# Substitutions in a minibinder against a Dyadobacter response regulator

The target is a response regulator transcription factor from Dyadobacter, possibly a single domain of it.

Target sequence: MLDNYKTSKKRDLLTPRQNEIARYLIQGLCTSFIAEKTGLHISTISTFKSAIFQKLGIDNVLKLKQILEADEN

Starting binder: SKAEEKKKLLRLLAKIEKAIKDEDLKKKAQKAFDKFKKIAKDPDSTAQEVVVAAADVLSALEEAEDDIKPEIEAFSAAAHDFMKEFGSDDDQ

Co-folded model of the target and the binder:
């Protein structure tokens, strides 16, 4: 039953760096600020955002937040 | 074209591979390199599949030294442009 209503393994599809970027995204930080915080080029942040969404099968930050908050017990 | 841009990404990855001096980093990242090459060489691969594989290459290279960062950033920028041109048709 529990496995049917949520899939807690979705964050395991993300690399550690992609998980870090995902957590910044759900805080509402823009890509330029995330680039500044991480020392990564802004194009790398944009590429990571696209990959995160594709890996999780989502299309917006609200769905990303739901997935990450469900995993953070 | 999509095929031409995939070839550009493959050339940029080859520059990264040639520039890596750290054999441990190269071995650690090799799985991501091989996966990207397989996907980018596939004429039927989607822009989404290519970008996901490119992001995994970038993640595998997070420990790279400063001397190869320009090659990594060129690959990253090209992957971003590729997604904007061929993947973002769905994002409009």
């Amino acid at each position: 039953m529990l496995d049917n209503y949520k899939t807690s393994k979705k964050r395991d599809l993300l690399t550690p760096r992609q998980n870090e970027i995902a957590r910044y995204l759900i805080q509402g930080l823009c890509t330029s600020f995330i680039a500044e915080k991480t020392g990564l080029h802004i194009s790398t942040i944009s590429t990571f955002k696209s990959a995160i969404f594709q890996k999780l099968g989502i299309d917006n930050v609200l769905k990303l937040k739901q997935i990450l908050e469900a995993d953070e017990n | 074209s999509k095929a031409e841009e995939k070839k550009k990404l493959l050339r940029l990855l080859a520059k990264i591979e040639k520039a890596i001096k750290d054999e441990d980093l190269k071995k650690k990242a090799q799985k991501a390199f091989d996966k990207f090459k397989k996907i980018a060489k596939d004429p039927d691969s989607t822009a989404q599949e290519v970008v996901v594989a490119a992001a995994d290459v970038l993640s595998a290279l997070e420990e790279a030294e400063d001397d190869i960062k320009p090659e990594i950033e060129a690959f990253s920028a090209a992957a971003h442009d590729f997604m904007k041109e061929f993947g973002s048709d769905d994002d409009q």

All structures and outcomes here are computed predictions, with no binding measurements behind them.

## 1. V52Y + M83L

V52Y + M83L is expected to hurt binding severely. In the starting binder, Val52 (helix 3) packs against target Ala51, Gln54 and Lys55, and Met83 (helix 4) against target Ser50. The mutant cannot be placed reliably. Tyrosine may crowd the valine site, though either substitution could be responsible.

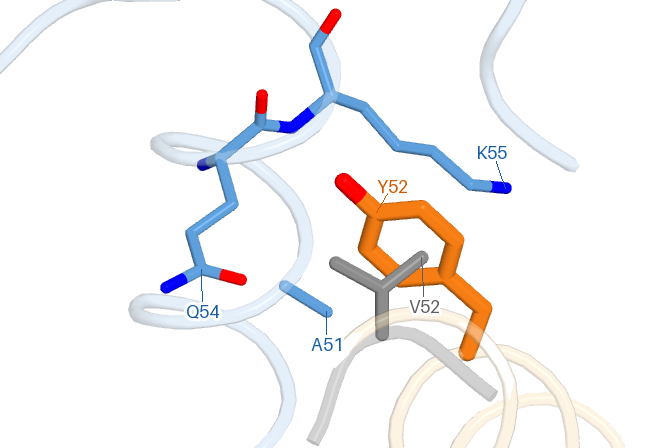
V52Y beside target Ala51, Gln54 and Lys55, with the old side chain gray, the new one orange and target residues blue. Dashes in these pictures mark polar contacts in a single prediction; the text counts only contacts that most of the models share.

## 2. E62L + A77L

E62L + A77L is expected to make little difference. The binder's loop residue Glu62 only grazes target Arg17, whereas leucine packs against target Arg17, Leu40 and Phe48. On helix 4, Leu77 turns a marginal contact with target Ser43 into packing and a backbone hydrogen bond. The added contacts bring no evident gain, and the starting binder remains the working design.

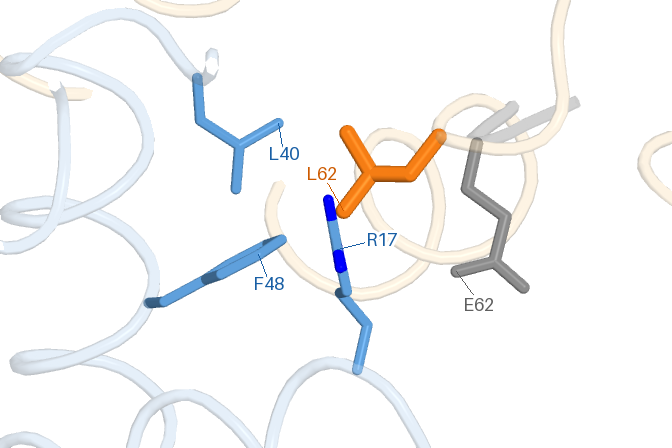
E62L with target Arg17, Leu40 and Phe48.

## 3. D56E + A77K

A large loss is expected from D56E + A77K. Binder Asp56, on helix 3, hydrogen-bonds to target Gln18 and forms a salt bridge with target Lys55. Glutamate keeps the charge but may reach too far, while Lys77 adds a long, charged chain near target Ser43. No dependable complex emerges.

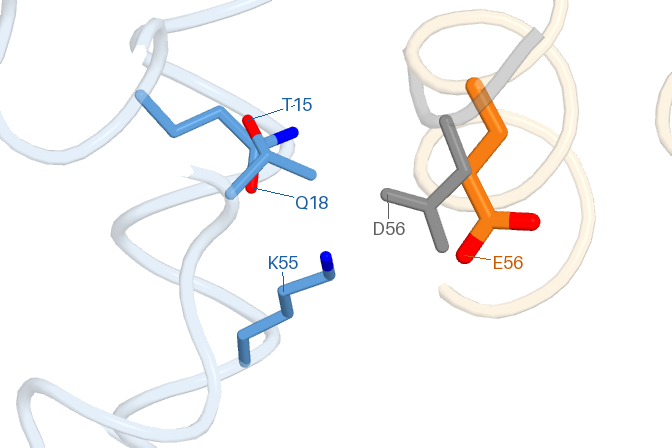
D56E with target Thr15, Gln18 and Lys55.

## 4. E73D + S76A

E73D + S76A is expected to help, and becomes the working design. On binder helix 4, Asp73 packs against target His41, which the longer glutamate only brushed. Ala76 gives up serine's hydrogen bonds to target Ser43 and Thr44, but packs against both and makes a backbone hydrogen bond to target Thr47. Shorter side chains may seat the helix better, though their separate contributions are unknown.

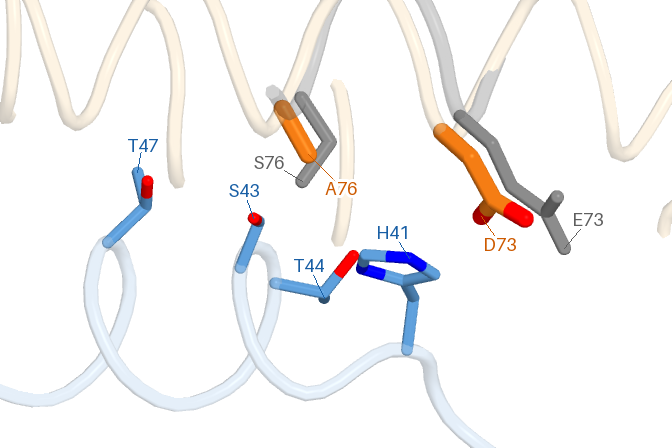
E73D + S76A with target His41, Ser43, Thr44 and Thr47.

## 5. L58P + A76I

L58P + A76I is expected to hurt badly. Binder Leu58, on helix 3, packs against target Thr44, Thr47 and Phe48. Proline shortens that hydrophobic side chain and tends to break helices, while isoleucine may overfill the Ala76 site. The mutant's position on the target is uncertain.

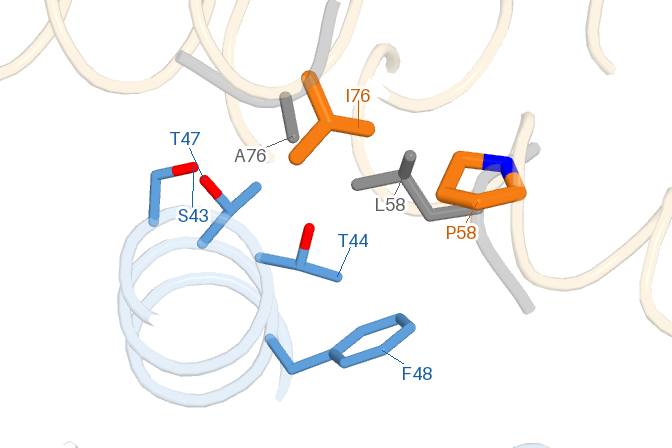
L58P + A76I with target Ser43, Thr44, Thr47 and Phe48.

## 6. Q48R + A55G

With Q48R + A55G, binding is expected to suffer greatly. On binder helix 3, Arg48 packs against target Gln54 as glutamine did, but Gly55 loses alanine's packing on target Phe48. Binder Val52 also stops packing on target Ala51, and binder Asp56 and Ser59 lose their hydrogen bonds to target Gln18. The missing methyl group may unsettle the helix, although arginine could contribute.

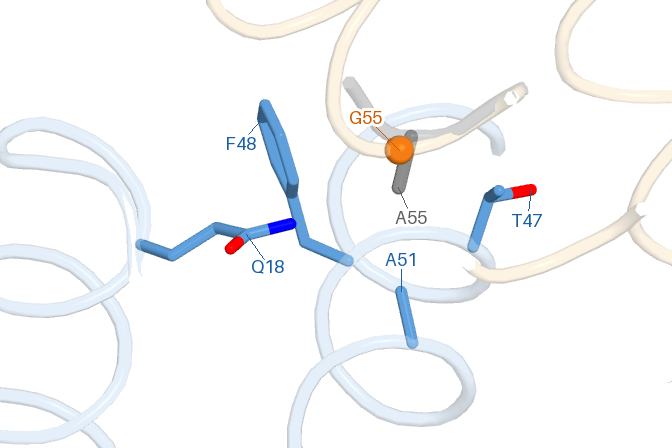
A55G with target Gln18, Thr47, Phe48 and Ala51.

## 7. V52L + D73S

V52L + D73S is expected to hurt substantially. In the working design, Val52 packs against target Ala51 and Lys55, and Asp73 against target His41; the mutant yields no trustworthy arrangement. Leucine, like tyrosine, may be too large at position 52, but the lost aspartate is an alternative explanation.

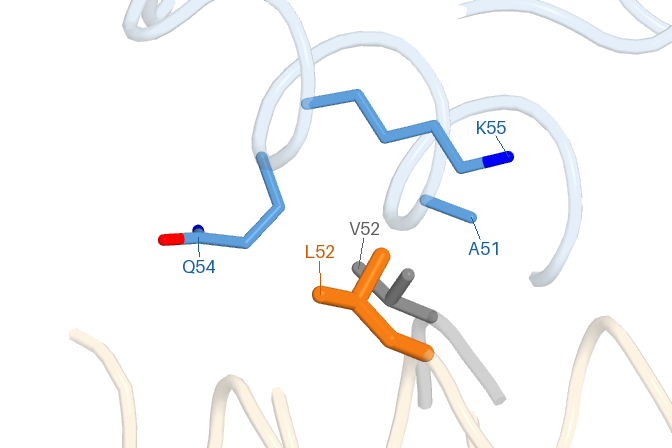
V52L with target Ala51, Gln54 and Lys55.

## 8. D56P + L58A

The expected harm from D56P + L58A is large. Proline cannot reproduce the binder's polar links to target Gln18 and Lys55, and alanine offers target Phe48 far less surface than leucine. Helix 3 probably loses two anchors at once, and no clear binding mode remains.

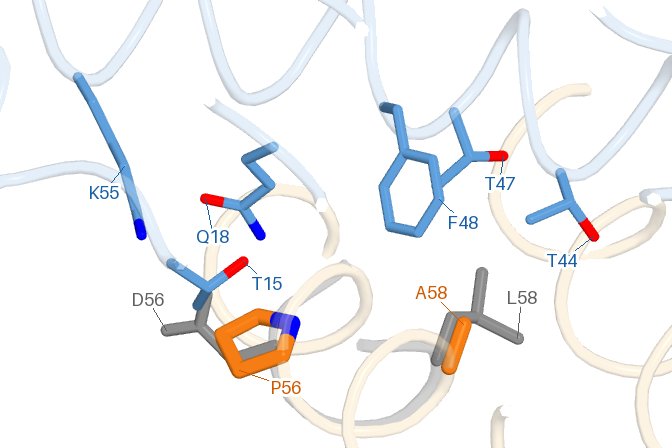
D56P + L58A, overlaid on the working design's pose, with target Gln18, Thr47, Phe48 and Lys55.

## 9. D56S + A79S

D56S + A79S is expected to hurt sharply. Serine is short and neutral, so it cannot replace binder Asp56 in the salt bridge to target Lys55. Binder Ala79, on helix 4, has only slight contact with target Thr47. Position 56 is therefore the likelier cause, but the modelled complex is too uncertain to confirm this.

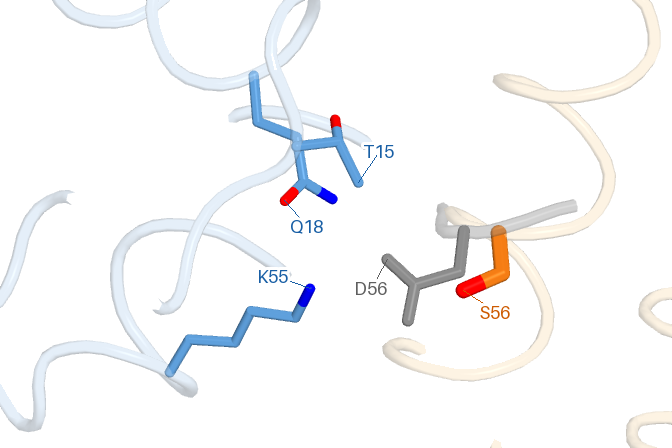
D56S with target Thr15, Gln18 and Lys55.

## 10. D56E + E62K

D56E + E62K is expected to be a major setback. The binder's acid beside target Gln18 and Lys55 is again lengthened, and Lys62 brings a positive charge near target Arg17. No reliable placement is found. Two poor results with Glu56 suggest that length matters as well as charge, though both mutants also introduce a lysine.

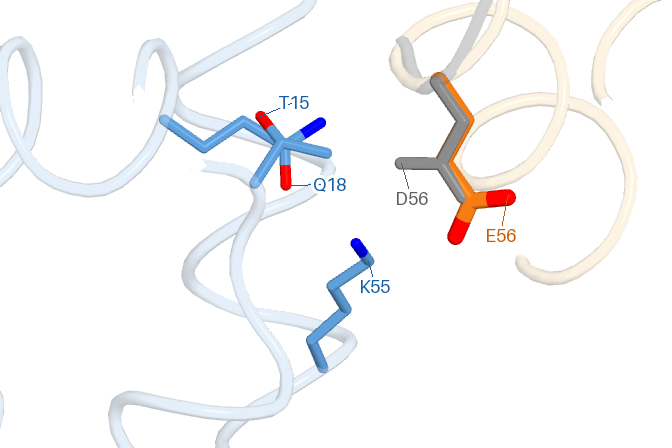
D56E, overlaid on the working design's pose, with target Thr15, Gln18 and Lys55.

## 11. A55N + D56N

A55N + D56N is expected to hurt considerably. Binder Asn55 puts a larger, polar group where alanine meets the ring of target Phe48. Binder Asn56 keeps aspartate's shape but lacks the charge that pairs with target Lys55. Either change could explain why the mutant docks unconvincingly.

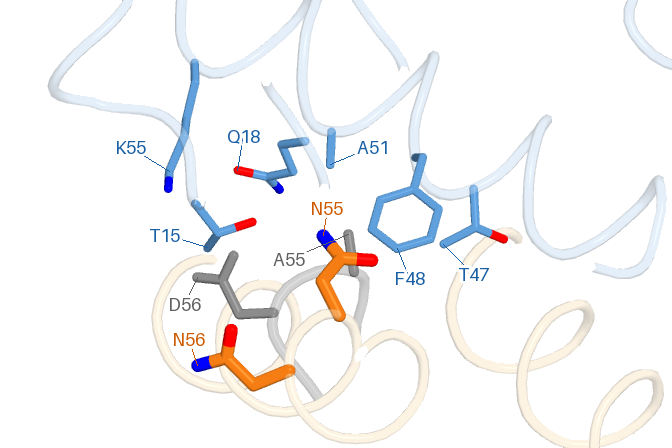
A55N + D56N with target Gln18, Phe48, Ala51 and Lys55.

## 12. L58S + A76N

For L58S + A76N, the expectation is much weaker binding. Serine removes most of the binder's hydrophobic bulk against target Thr44, Thr47 and Phe48, while asparagine may crowd target Ser43 and Thr44. The mutant's orientation is unresolved, consistent with both sites favoring their existing nonpolar residues.

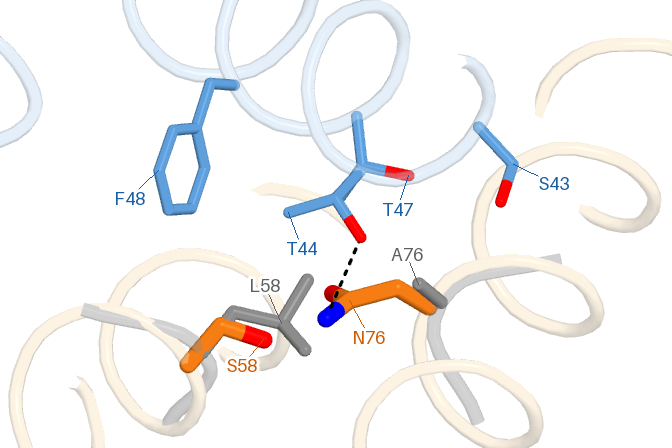
L58S + A76N with target Ser43, Thr44, Thr47 and Phe48.

## 13. L58F + D73M

L58F + D73M is expected to hurt markedly. Binder Phe58 stays hydrophobic, but its rigid ring may not fit against target Thr44, Thr47 and Phe48. Methionine replaces the short acid beside target His41. Without a credible complex, the new contacts cannot be read.

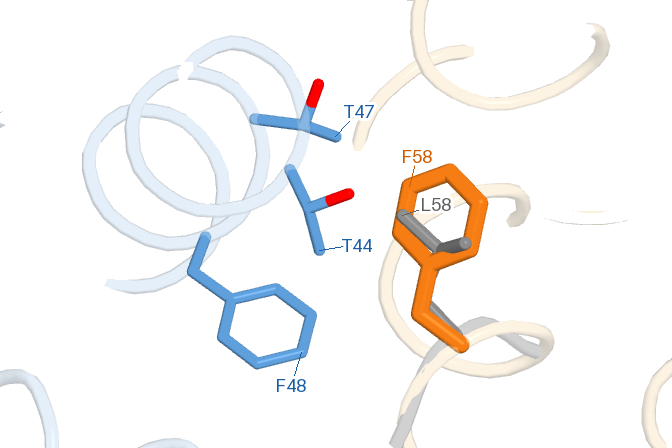
L58F with target Thr44, Thr47 and Phe48.

## 14. E62D + E63G

E62D + E63G is expected to help, and both substitutions enter the working design. Where binder Glu62 made only glancing contact with target Arg17, the shorter Asp62 packs against it and forms a salt bridge. Binder position 63 has no stable target contact before or after. Glycine may let the loop position the aspartate, so the gain belongs to the pair.

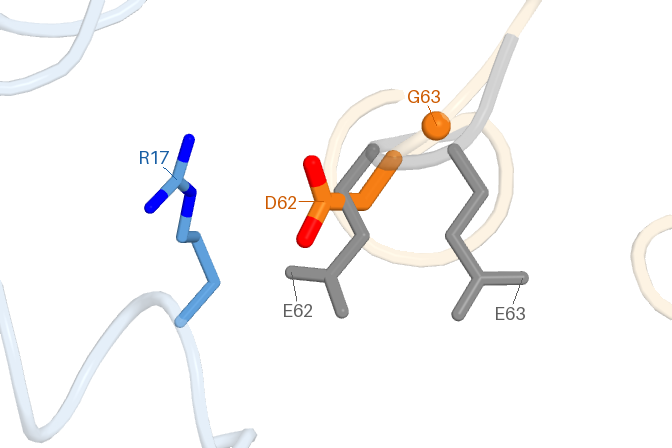
E62D + E63G with target Arg17.

## 15. L58F + D73N

L58F + D73N is expected to do serious harm. The binder again presents phenylalanine to target Thr44, Thr47 and Phe48, now with a neutral counterpart of aspartate beside target His41, and cannot be positioned with confidence. The ring is a plausible cause, but both Phe58 mutants also remove Asp73.

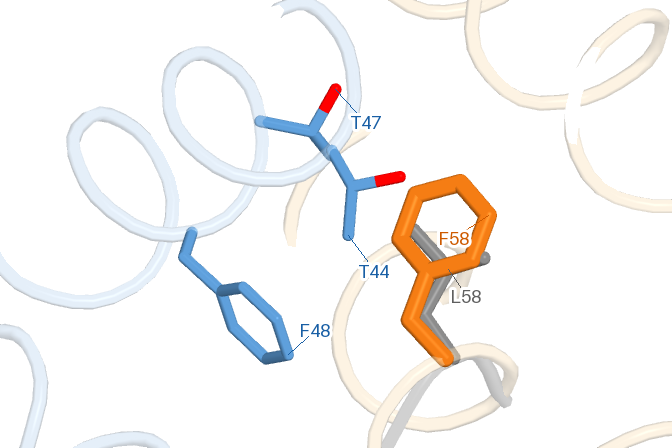
L58F with target Thr44, Thr47 and Phe48.

## 16. A77G + A79R

Binding is expected to fall steeply with A77G + A79R. Binder Ala77 and Ala79 only skim target Ser43 and Thr47, respectively, so lost contacts hardly explain the absence of a dependable complex. Glycine may destabilize helix 4, or arginine may not fit beside the target.

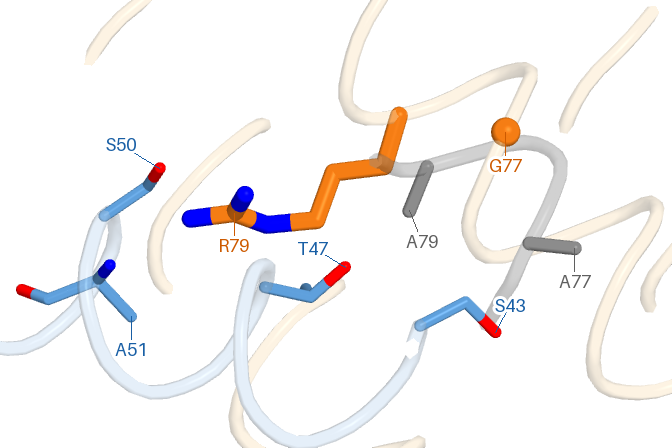
A77G + A79R with target Ser43, Thr47, Ser50 and Ala51.

## 17. A77M + M83Y

A77M + M83Y is expected to help and is carried forward. Binder Met77 packs against target His41 and Ser43, extending alanine's faint contact. In the working design, Met83 is only loosely in touch with target Ser50 and Gln54; Tyr83 packs on the former and hydrogen-bonds to the latter. Together these gains appear to outweigh a lost backbone hydrogen bond between binder His80 and target Thr47.

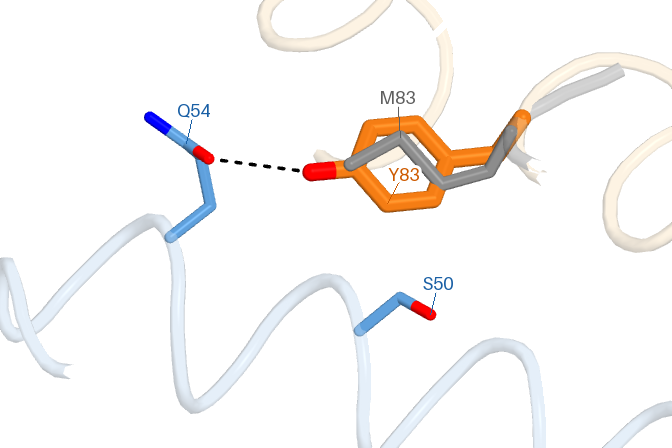
M83Y with target Ser50 and Gln54.

## Final design and what the target favors

The best design carries E62D + E63G + E73D + S76A + A77M + M83Y. It is predicted to bind far better than the starting binder, with a confidently modelled interface.

Final binder: SKAEEKKKLLRLLAKIEKAIKDEDLKKKAQKAFDKFKKIAKDPDSTAQEVVVAAADVLSALDGAEDDIKPEIDAFAMAAHDFYKEFGSDDDQ

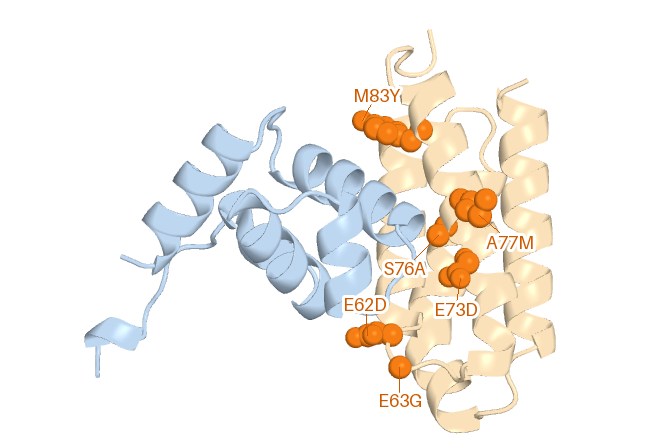
The final complex, with the target pale blue, the binder pale orange and side chains that differ from the start as orange spheres.

On binder helix 3, the predictions favor compact Val52 against target Ala51, Gln54 and Lys55, with Ala55 and Leu58 against target Phe48. Binder Asp56 supplies a short acid for target Gln18 and Lys55, Ser59 hydrogen-bonds to target Thr15 and Gln18, and Gln48 packs on target Gln54. In the binder's loop, Asp62, accompanied by Gly63, pairs with target Arg17.

On binder helix 4, they favor Asp73 at target His41 and a small Ala76 against target Ser43 and Thr44, with His80 on target Ser46. Larger residues fit at binder positions 77 and 83: methionine packs on target His41 and Ser43, and tyrosine reaches target Gln54.

The predictions discourage replacing binder Ala55, Asp56, Leu58 or Asp73, enlarging Val52, Ala76 or Ala79, and placing proline or glycine in the contact helices. Because every substitution is tested in a pair, these preferences for individual positions remain inferences.